A tryptophan sits in a loop of the target, a DUF192 domain-containing protein from Alphaproteobacteria, with a valine, two phenylalanines and several lysines nearby. A 70-residue minibinder was modelled against this patch and altered round by round, each variant being made from and compared with the best so far, the working design. All structures and effects on binding described here were estimates from a structure prediction model, and none was measured.

Target sequence: MKYILPAILLLITTPSFAEPLQFETQAGKTISFDVEVARTDEEKKKGLMGRDSLKPQTGMLFIFDPPTKPVFWMKDAKIRLDMIYIGVDGTVTGIHENAIPFDQTQIFPPDVKTKAVVEITGGDAKKLGISKGDKVIHTIFKKEVK

Starting binder: MEKLKAKQILANPGIEVFLVEDEDDNEYYAIYNEDTKELHIYDDKGNKLDPADIPELWEQIKELVLEKIQ

Co-folded model of the target and the binder:
Amino acid sequence: MKYILPAILLLITTPSFAEPLQFETQAGKTISFDVEVARTDEEKKKGLMGRDSLKPQTGMLFIFDPPTKPVFWMKDAKIRLDMIYIGVDGTVTGIHENAIPFDQTQIFPPDVKTKAVVEITGGDAKKLGISKGDKVIHTIFKKEVK
Amino acid sequence: MEKLKAKQILANPGIEVFLVEDEDDNEYYAIYNEDTKELHIYDDKGNKLDPADIPELWEQIKELVLEKIQ
Repeated sequence: MKYILPAILLLITTPSFAEPLQFETQAGKTISFDVEVARTDEEKKKGLMGRDSLKPQTGMLFIFDPPTKPVFWMKDAKIRLDMIYIGVDGTVTGIHENAIPFDQTQIFPPDVKTKAVVEITGGDAKKLGISKGDKVIHTIFKKEVK
Repeated sequence: MEKLKAKQILANPGIEVFLVEDEDDNEYYAIYNEDTKELHIYDDKGNKLDPADIPELWEQIKELVLEKIQ
């Protein structure tokens, strides 16, 4: 017996796999993203910490159940982010653009309950034409038509 | 007596954030910095409140937050 392979326990994590999310802009465009999902407090606390970049049209969807008024900061974030706030009806209620890496000032939400926040590469909301009033299509907002 | 409700709303590294609601449904953010040991209170627009302007509310929030982090 010349070599002993260690028994590496492959611990299955149940990370948030990337899920489809779309913005339907008021101008009639559909903008598609693949988002990782943060549901637990530990996932949200980690967020995009340690990331050097995001692939084009990717981001993270933070889910608040029940809806709340989340406060963020960039203390441990290495990349510039746009924070897109989404109300209980799936409508964009506000956008904090170009949050500065490592900034320790608090970022306060719009004065309405927030169901979710999408974080994407800083500047991309403006570049893609995402704005307040746009609709978000994702399973957490699903309301069947009629 | 006054009925303050506080909910820890996000466990950010280095700060503790509480959404506080009074009996009139006014909301405040109470933010405790673990490094500096400072507590700051903000209105629902994110404006920092001066403790001298809200002495009773300040003391109630301070006691509530300190209880939850101790």

At the start, the binder's N12 and P13, in a loop, and I15, on its second strand, gathered around the target's W73. Further along the binder's strands, V17 and Y29 lay against target V71, while Y29, I31 and Y42 met target F108. Binder E27 and D35 formed salt bridges with target K69 and K75, respectively, and binder D44 sat near the like-charged target D111.

The first round tried P13A, and the complex was predicted to hold together less tightly than the starting one. The binder's proline had rested against target K45 and hydrogen-bonded through its backbone to W73. With alanine, the model could not place the binder reliably. Alanine can offer the same backbone bond, so the loss probably lay in the proline ring, which both supplies nonpolar surface and restrains the loop. P13 stayed.

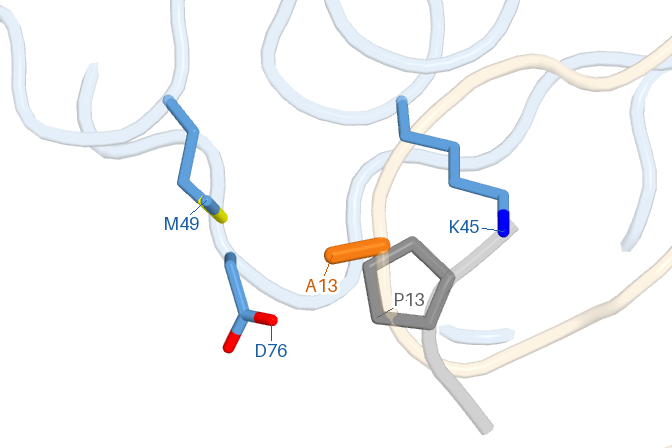
P13A beside target K45, M49 and D76, with the old side chain in gray, the new one in orange and the target's residues in blue. In every panel, a dashed line is a polar contact in that particular model; the discussion ignores those that don't recur across predictions.

With I15M/D44S in the second round, binding was expected to increase. Isoleucine had packed only on target W73, whereas the longer, more flexible methionine also reached V71 and Q106. In a separate binder loop, serine replaced a likely repulsion from target D111 with a hydrogen bond to it. Binder L10 also came to rest on target K44. Both changes made chemical sense, but their shares of the gain could not be separated. The pair entered the working design.

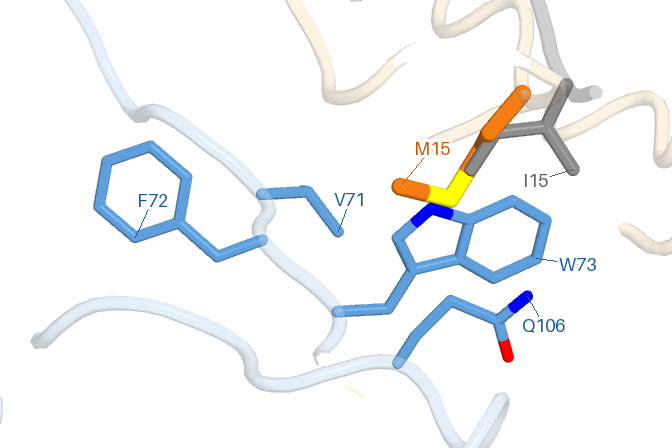
I15M among target V71, F72, W73 and Q106.

Per the model, A11V/N12D in the third round probably left recognition of the target intact. Binder position 11 only grazed target K45, whether alanine or valine. N12, which in this working design just brushed V71, F72 and W73, gave way to an aspartate that packed on W73. That closer contact brought no evident benefit, and neither change was kept.

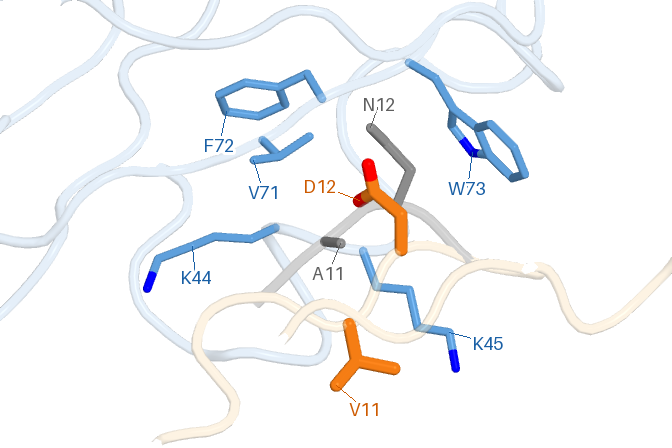
N12D and A11V near target K44, K45, V71, F72 and W73.

Round four introduced L10P/K48F, and the modelled complex was tighter than that of the working design. In the binder's loop, leucine had lain against target D41 and K44, while proline settled on F64, a more natural partner for a nonpolar side chain. Binder M15 lost its contact with Q106. Position 48 had no consistent contact with the target as either residue, which made the proline the likelier cause, although it was never tested alone. Both changes were carried forward.

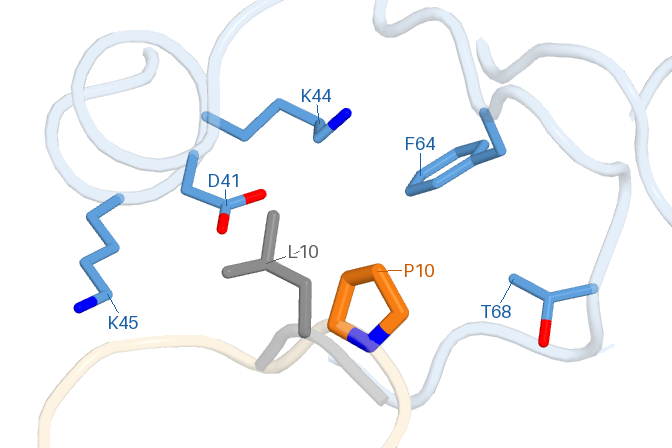
L10P with target D41, K44, K45, F64 and T68.

After N12S in round five, predicted binding rose. The binder's asparagine had by now been packing on target F72 and W73 and hydrogen-bonding to the W73 backbone. Serine kept all of this and added a backbone-to-backbone hydrogen bond with V71. Binder P10 also bonded to the V71 backbone and M15 regained Q106, although Y42 lost a hydrogen bond to that glutamine. The smaller side chain plausibly let the two main chains draw close enough to pair, showing how a side chain can matter through the backbone contacts it permits. S12 joined the working design.

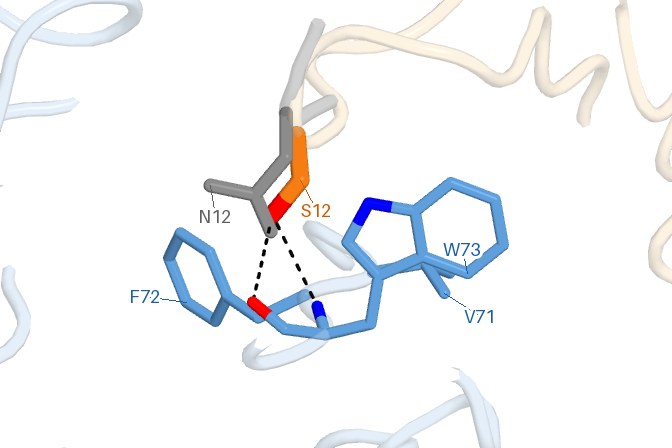
N12S alongside target V71, F72 and W73.

Round six tested S12T/S44A, which the model suggested would impair recognition. Threonine reproduced serine's contacts with target V71, F72 and W73, hydrogen bonds included. Alanine at binder position 44, lacking a hydroxyl, gave up the hydrogen bond to D111 and hardly met that residue. This was the more visible explanation, but a cost from threonine's extra methyl group could not be excluded. Both serines were retained.

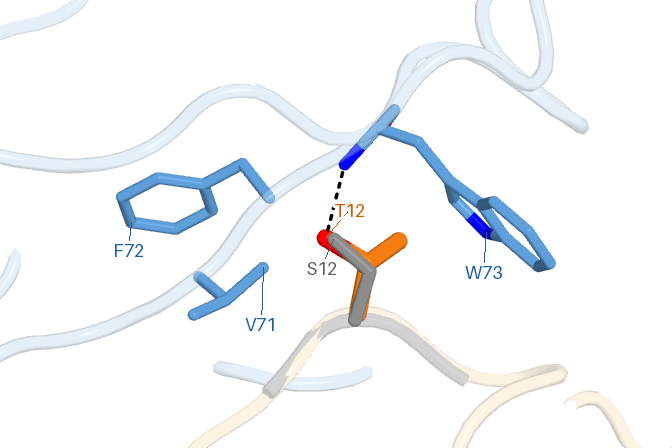
S12T next to target V71, F72 and W73.

The A11V/M15A variant of round seven was predicted to bind far less tightly. Methionine had spanned target V71, F72, W73 and Q106, and alanine reached only W73. Valine at binder position 11 pressed on K44, F64, P70 and F72, where alanine had merely skimmed V71. The binder appeared to shift: I9 gained packing on target P70, and L19 and E27 on K69, but P10 left T68, and both P10 and S12 lost their backbone bonds to V71.

A11V had been tolerated in round three, which cast suspicion on the missing methionine. However, the loop had changed since then, and valine might now have wedged it out of place. Either way, the new packing did not make up for the losses, and the variant was set aside.

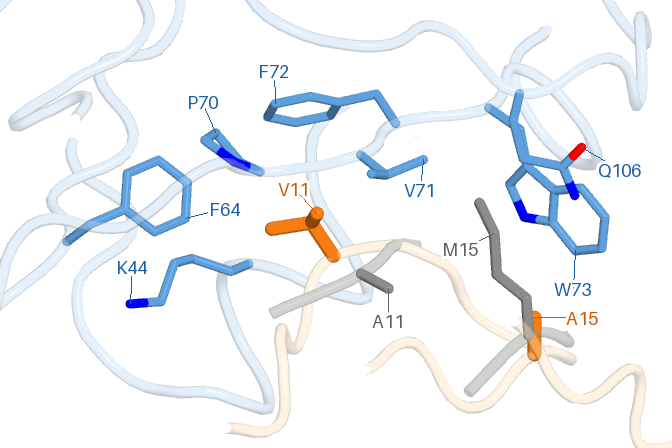
M15A and A11V with target K44, F64, P70, V71, F72, W73 and Q106.

With A11S in round eight, expected binding stayed level. The binder's alanine had lightly touched target V71, and serine did the same with V71 and K45. The added hydroxyl found no hydrogen-bond partner on the target, so it seemingly had little to contribute. Alanine remained.

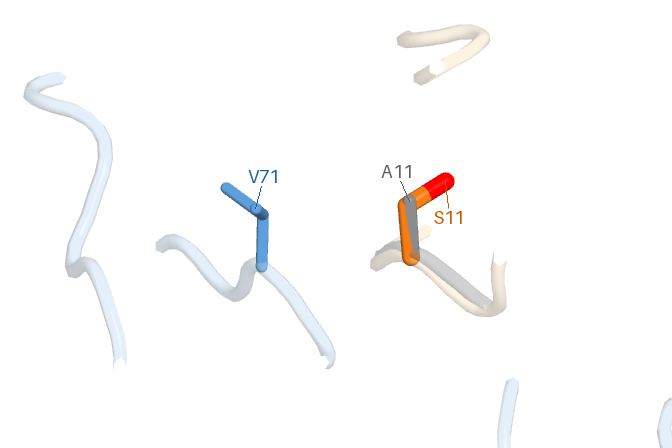
A11S near target V71.

In round nine, I9V probably enhanced recognition, according to the model. Both isoleucine and the shorter valine made only glancing contact with target T68 and K69, at the edge of the interface, so the contacts did not explain the gain. V9 was adopted into the working design.

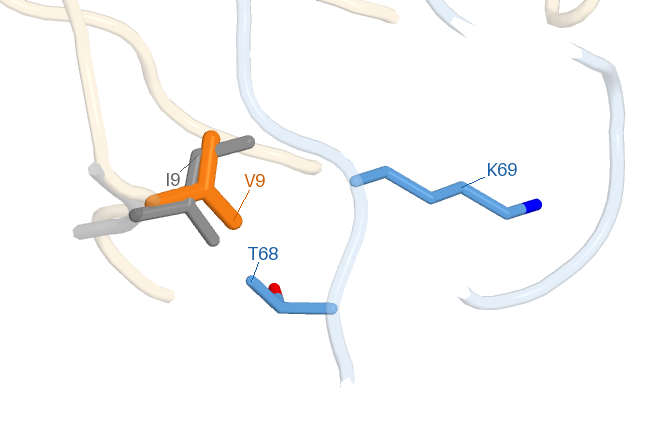
I9V beside target T68 and K69.

Round ten brought Y42I, and the computed complex was much weaker. The tyrosine, on the binder's fourth strand, had packed against target F108. With isoleucine, no dependable binding arrangement emerged. A shorter side chain that branches next to the backbone probably could not replace the broad aromatic face offered to the phenylalanine. Y42 was kept.

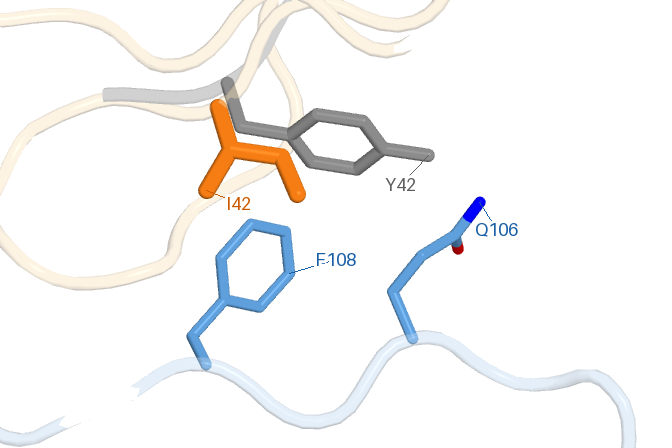
Y42I, with the variant laid onto the earlier design's pose, near target Q106 and F108.

Once N33F was made in round eleven, binding was expected to remain about the same. On the binder's third strand, asparagine had scarcely reached target W73, while phenylalanine packed on both W73 and Q106. At the same time, binder M15 and I31 lost their contacts with Q106. The ring seemed to take over surface that its neighbours had already covered, with no net gain, and it was not carried forward.

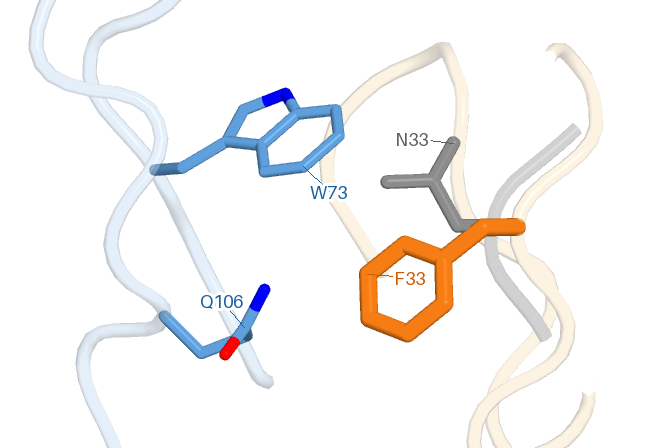
N33F with target W73 and Q106.

For V17A in round twelve, the model indicated that recognition was probably preserved. Alanine on the binder's second strand still packed on target V71, as valine had, and binder I31 now touched V71 too. That neighbour may have compensated for the lost bulk. With no advantage to the change, valine stayed.

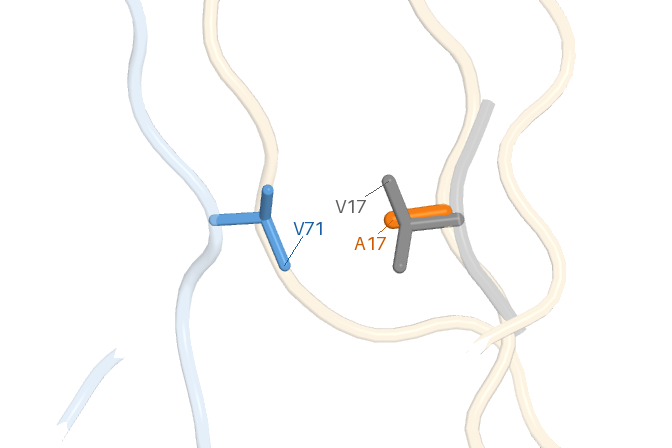
V17A against target V71.

Round thirteen returned to A11S, now alongside V9, and the variant was predicted to bind about as tightly as the working design. Alanine and serine each just brushed target K45 and V71. As before, the binder seemed indifferent to which of these small residues occupied the position, and A11 was left in place.

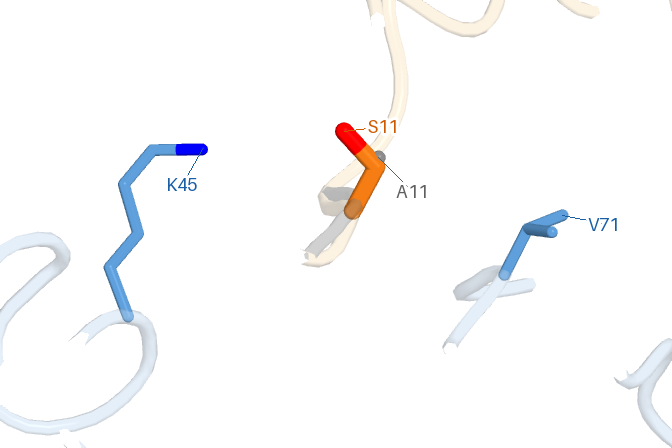
A11S close to target K45 and V71.

With L19M in round fourteen, modelled binding held steady. Both leucine and methionine, on the binder's second strand, lay against target K69. A lysine has a hydrocarbon stem beneath its charged tip, and either nonpolar side chain could apparently cover it. The working design kept leucine.

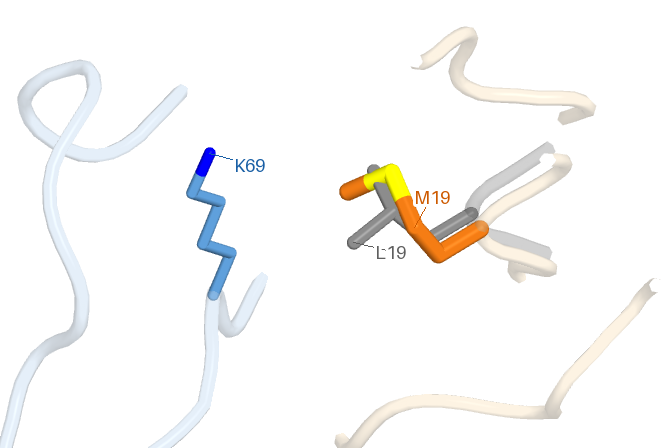
L19M beside target K69.

Round fifteen combined V17T/Y29L, which by the model's estimate severely impaired recognition. Binder V17 had rested on target V71, and Y29, on the third strand, had stretched across K69, V71, F108 and P109. The variant could not be positioned on the target with any certainty. Since position 17 had tolerated alanine, losing the wide ring at 29 was the stronger suspect. Yet threonine also brought a polar hydroxyl to a nonpolar contact, and neither change was tried alone. Both were dropped.

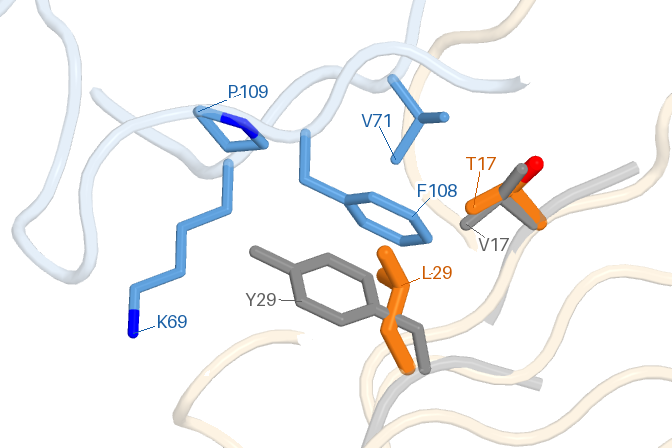
Y29L and V17T, with the variant laid onto the earlier design's pose, among target K69, V71, F108 and P109.

The Y42M variant of round sixteen was predicted to form a far weaker complex. The binder's tyrosine had lain on target F108, and with methionine the model again found no trustworthy placement. Methionine is longer and more pliable than isoleucine, so their shared outcome suggested that nonpolar character was not enough here and that the flat ring mattered. Tyrosine remained.

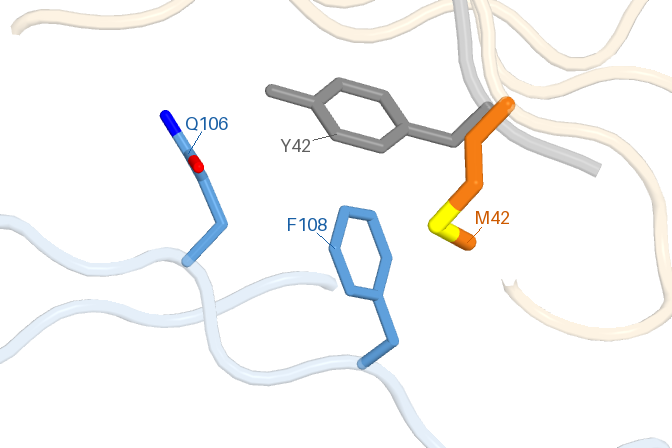
Y42M near target Q106 and F108.

Following Y29F in round seventeen, expected binding was essentially unchanged. Phenylalanine covered target K69, V71, F108 and P109 just as the binder's tyrosine had. The hydroxyl therefore looked dispensable, consistent with the ring doing the work at this position. The working design retained Y29.

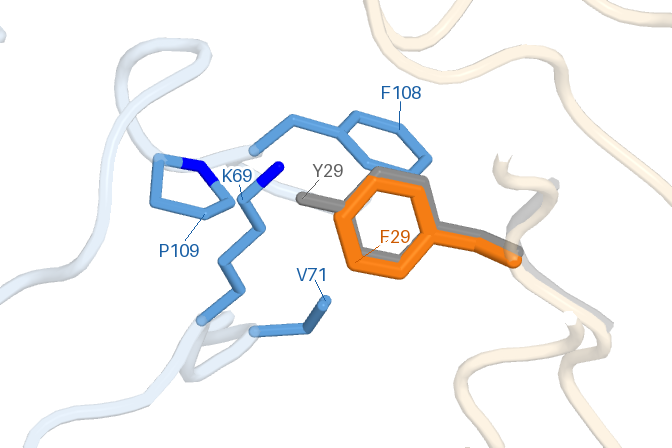
Y29F among target K69, V71, F108 and P109.

Per the model, V17A/D35E in round eighteen probably left recognition as it was. Alanine again kept its contact with target V71, joined by binder I31. In a binder loop, the longer glutamate came only into slight contact with target K75, with which aspartate had formed a salt bridge. That bridge seemed to be worth little, as is common for charge pairs exposed to water. Neither change was taken up.

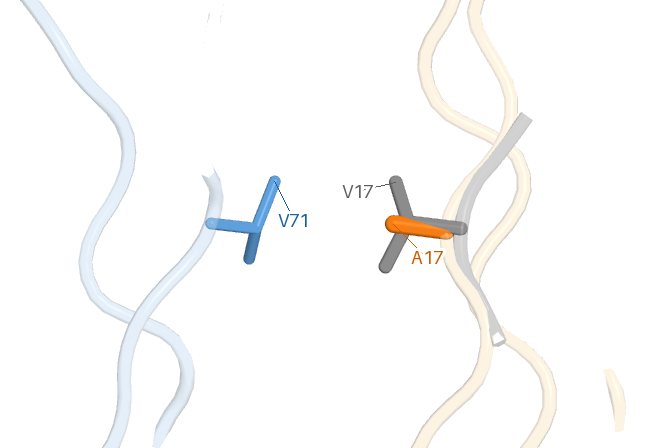
V17A next to target V71.

Round nineteen tested M15Y, and the predicted complex was much less tight. The binder's methionine had fitted among target V71, F72, W73 and Q106, whereas tyrosine left the model without a convincing bound structure. A large, rigid ring probably could not follow a space that a flexible chain had filled. M15 was kept.

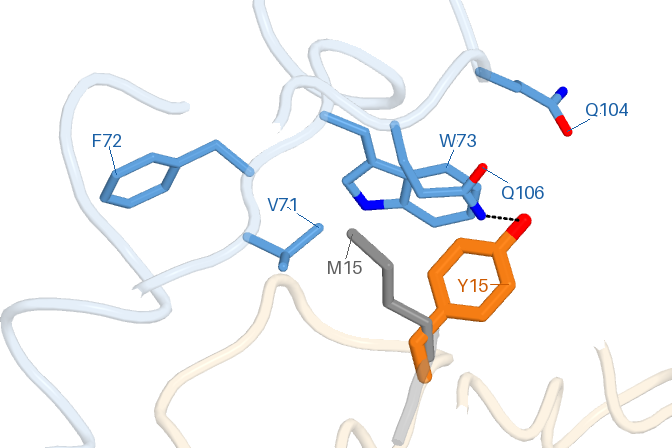
M15Y with target V71, F72, W73, Q104 and Q106.

The best design overall was the one reached in round nine, carrying I9V/L10P/N12S/I15M/D44S/K48F. It was predicted to bind far better than the starting binder, and its interface was modelled with confidence.

Final binder: MEKLKAKQVPASPGMEVFLVEDEDDNEYYAIYNEDTKELHIYDSKGNFLDPADIPELWEQIKELVLEKIQ

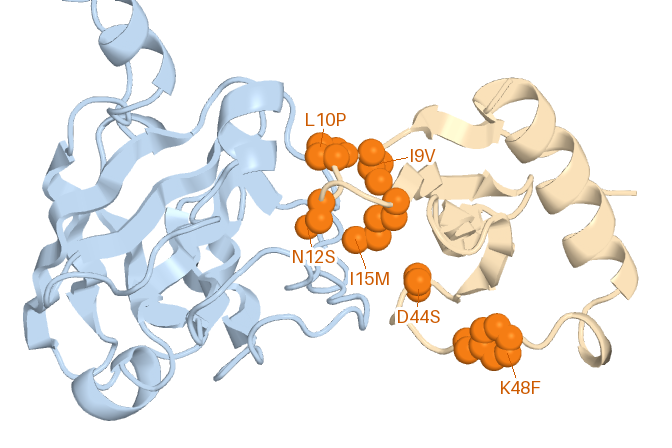
The whole final complex, with the target in pale blue, the binder in pale orange and the side chains that differ from the start as orange spheres.

Taken together, the predictions favored a binder that pairs its backbone with the target's V71 to W73 stretch and covers the nonpolar surface from there to F108. In the binder's loop, that meant a small serine at 12 and proline at 13. Proline at 10, against target F64 and T68, was also favored, though only tested with K48F, and valine at 9 was preferred for no visible reason. Position 15 did best with a flexible methionine reaching V71, F72, W73 and Q106. Target F108 called for aromatic partners: tyrosine at binder position 42, and tyrosine or phenylalanine at 29. Opposite target D111, a hydrogen-bonding serine at 44 was favored over aspartate or alanine, with the caution that both comparisons involved a second change.

The model was more permissive at binder positions 11 (alanine or serine), 17 (valine or alanine), 19 (leucine or methionine), 33 (asparagine or phenylalanine) and 35 (aspartate or glutamate). Its predictions argued against removing the proline at 13, putting a bulky ring or probably a very short side chain at 15, and trading the aromatic ring at 42, and likely the one at 29, for an aliphatic side chain. They also argued against accepting extra packing at the price of the backbone hydrogen bonds to the target's V71.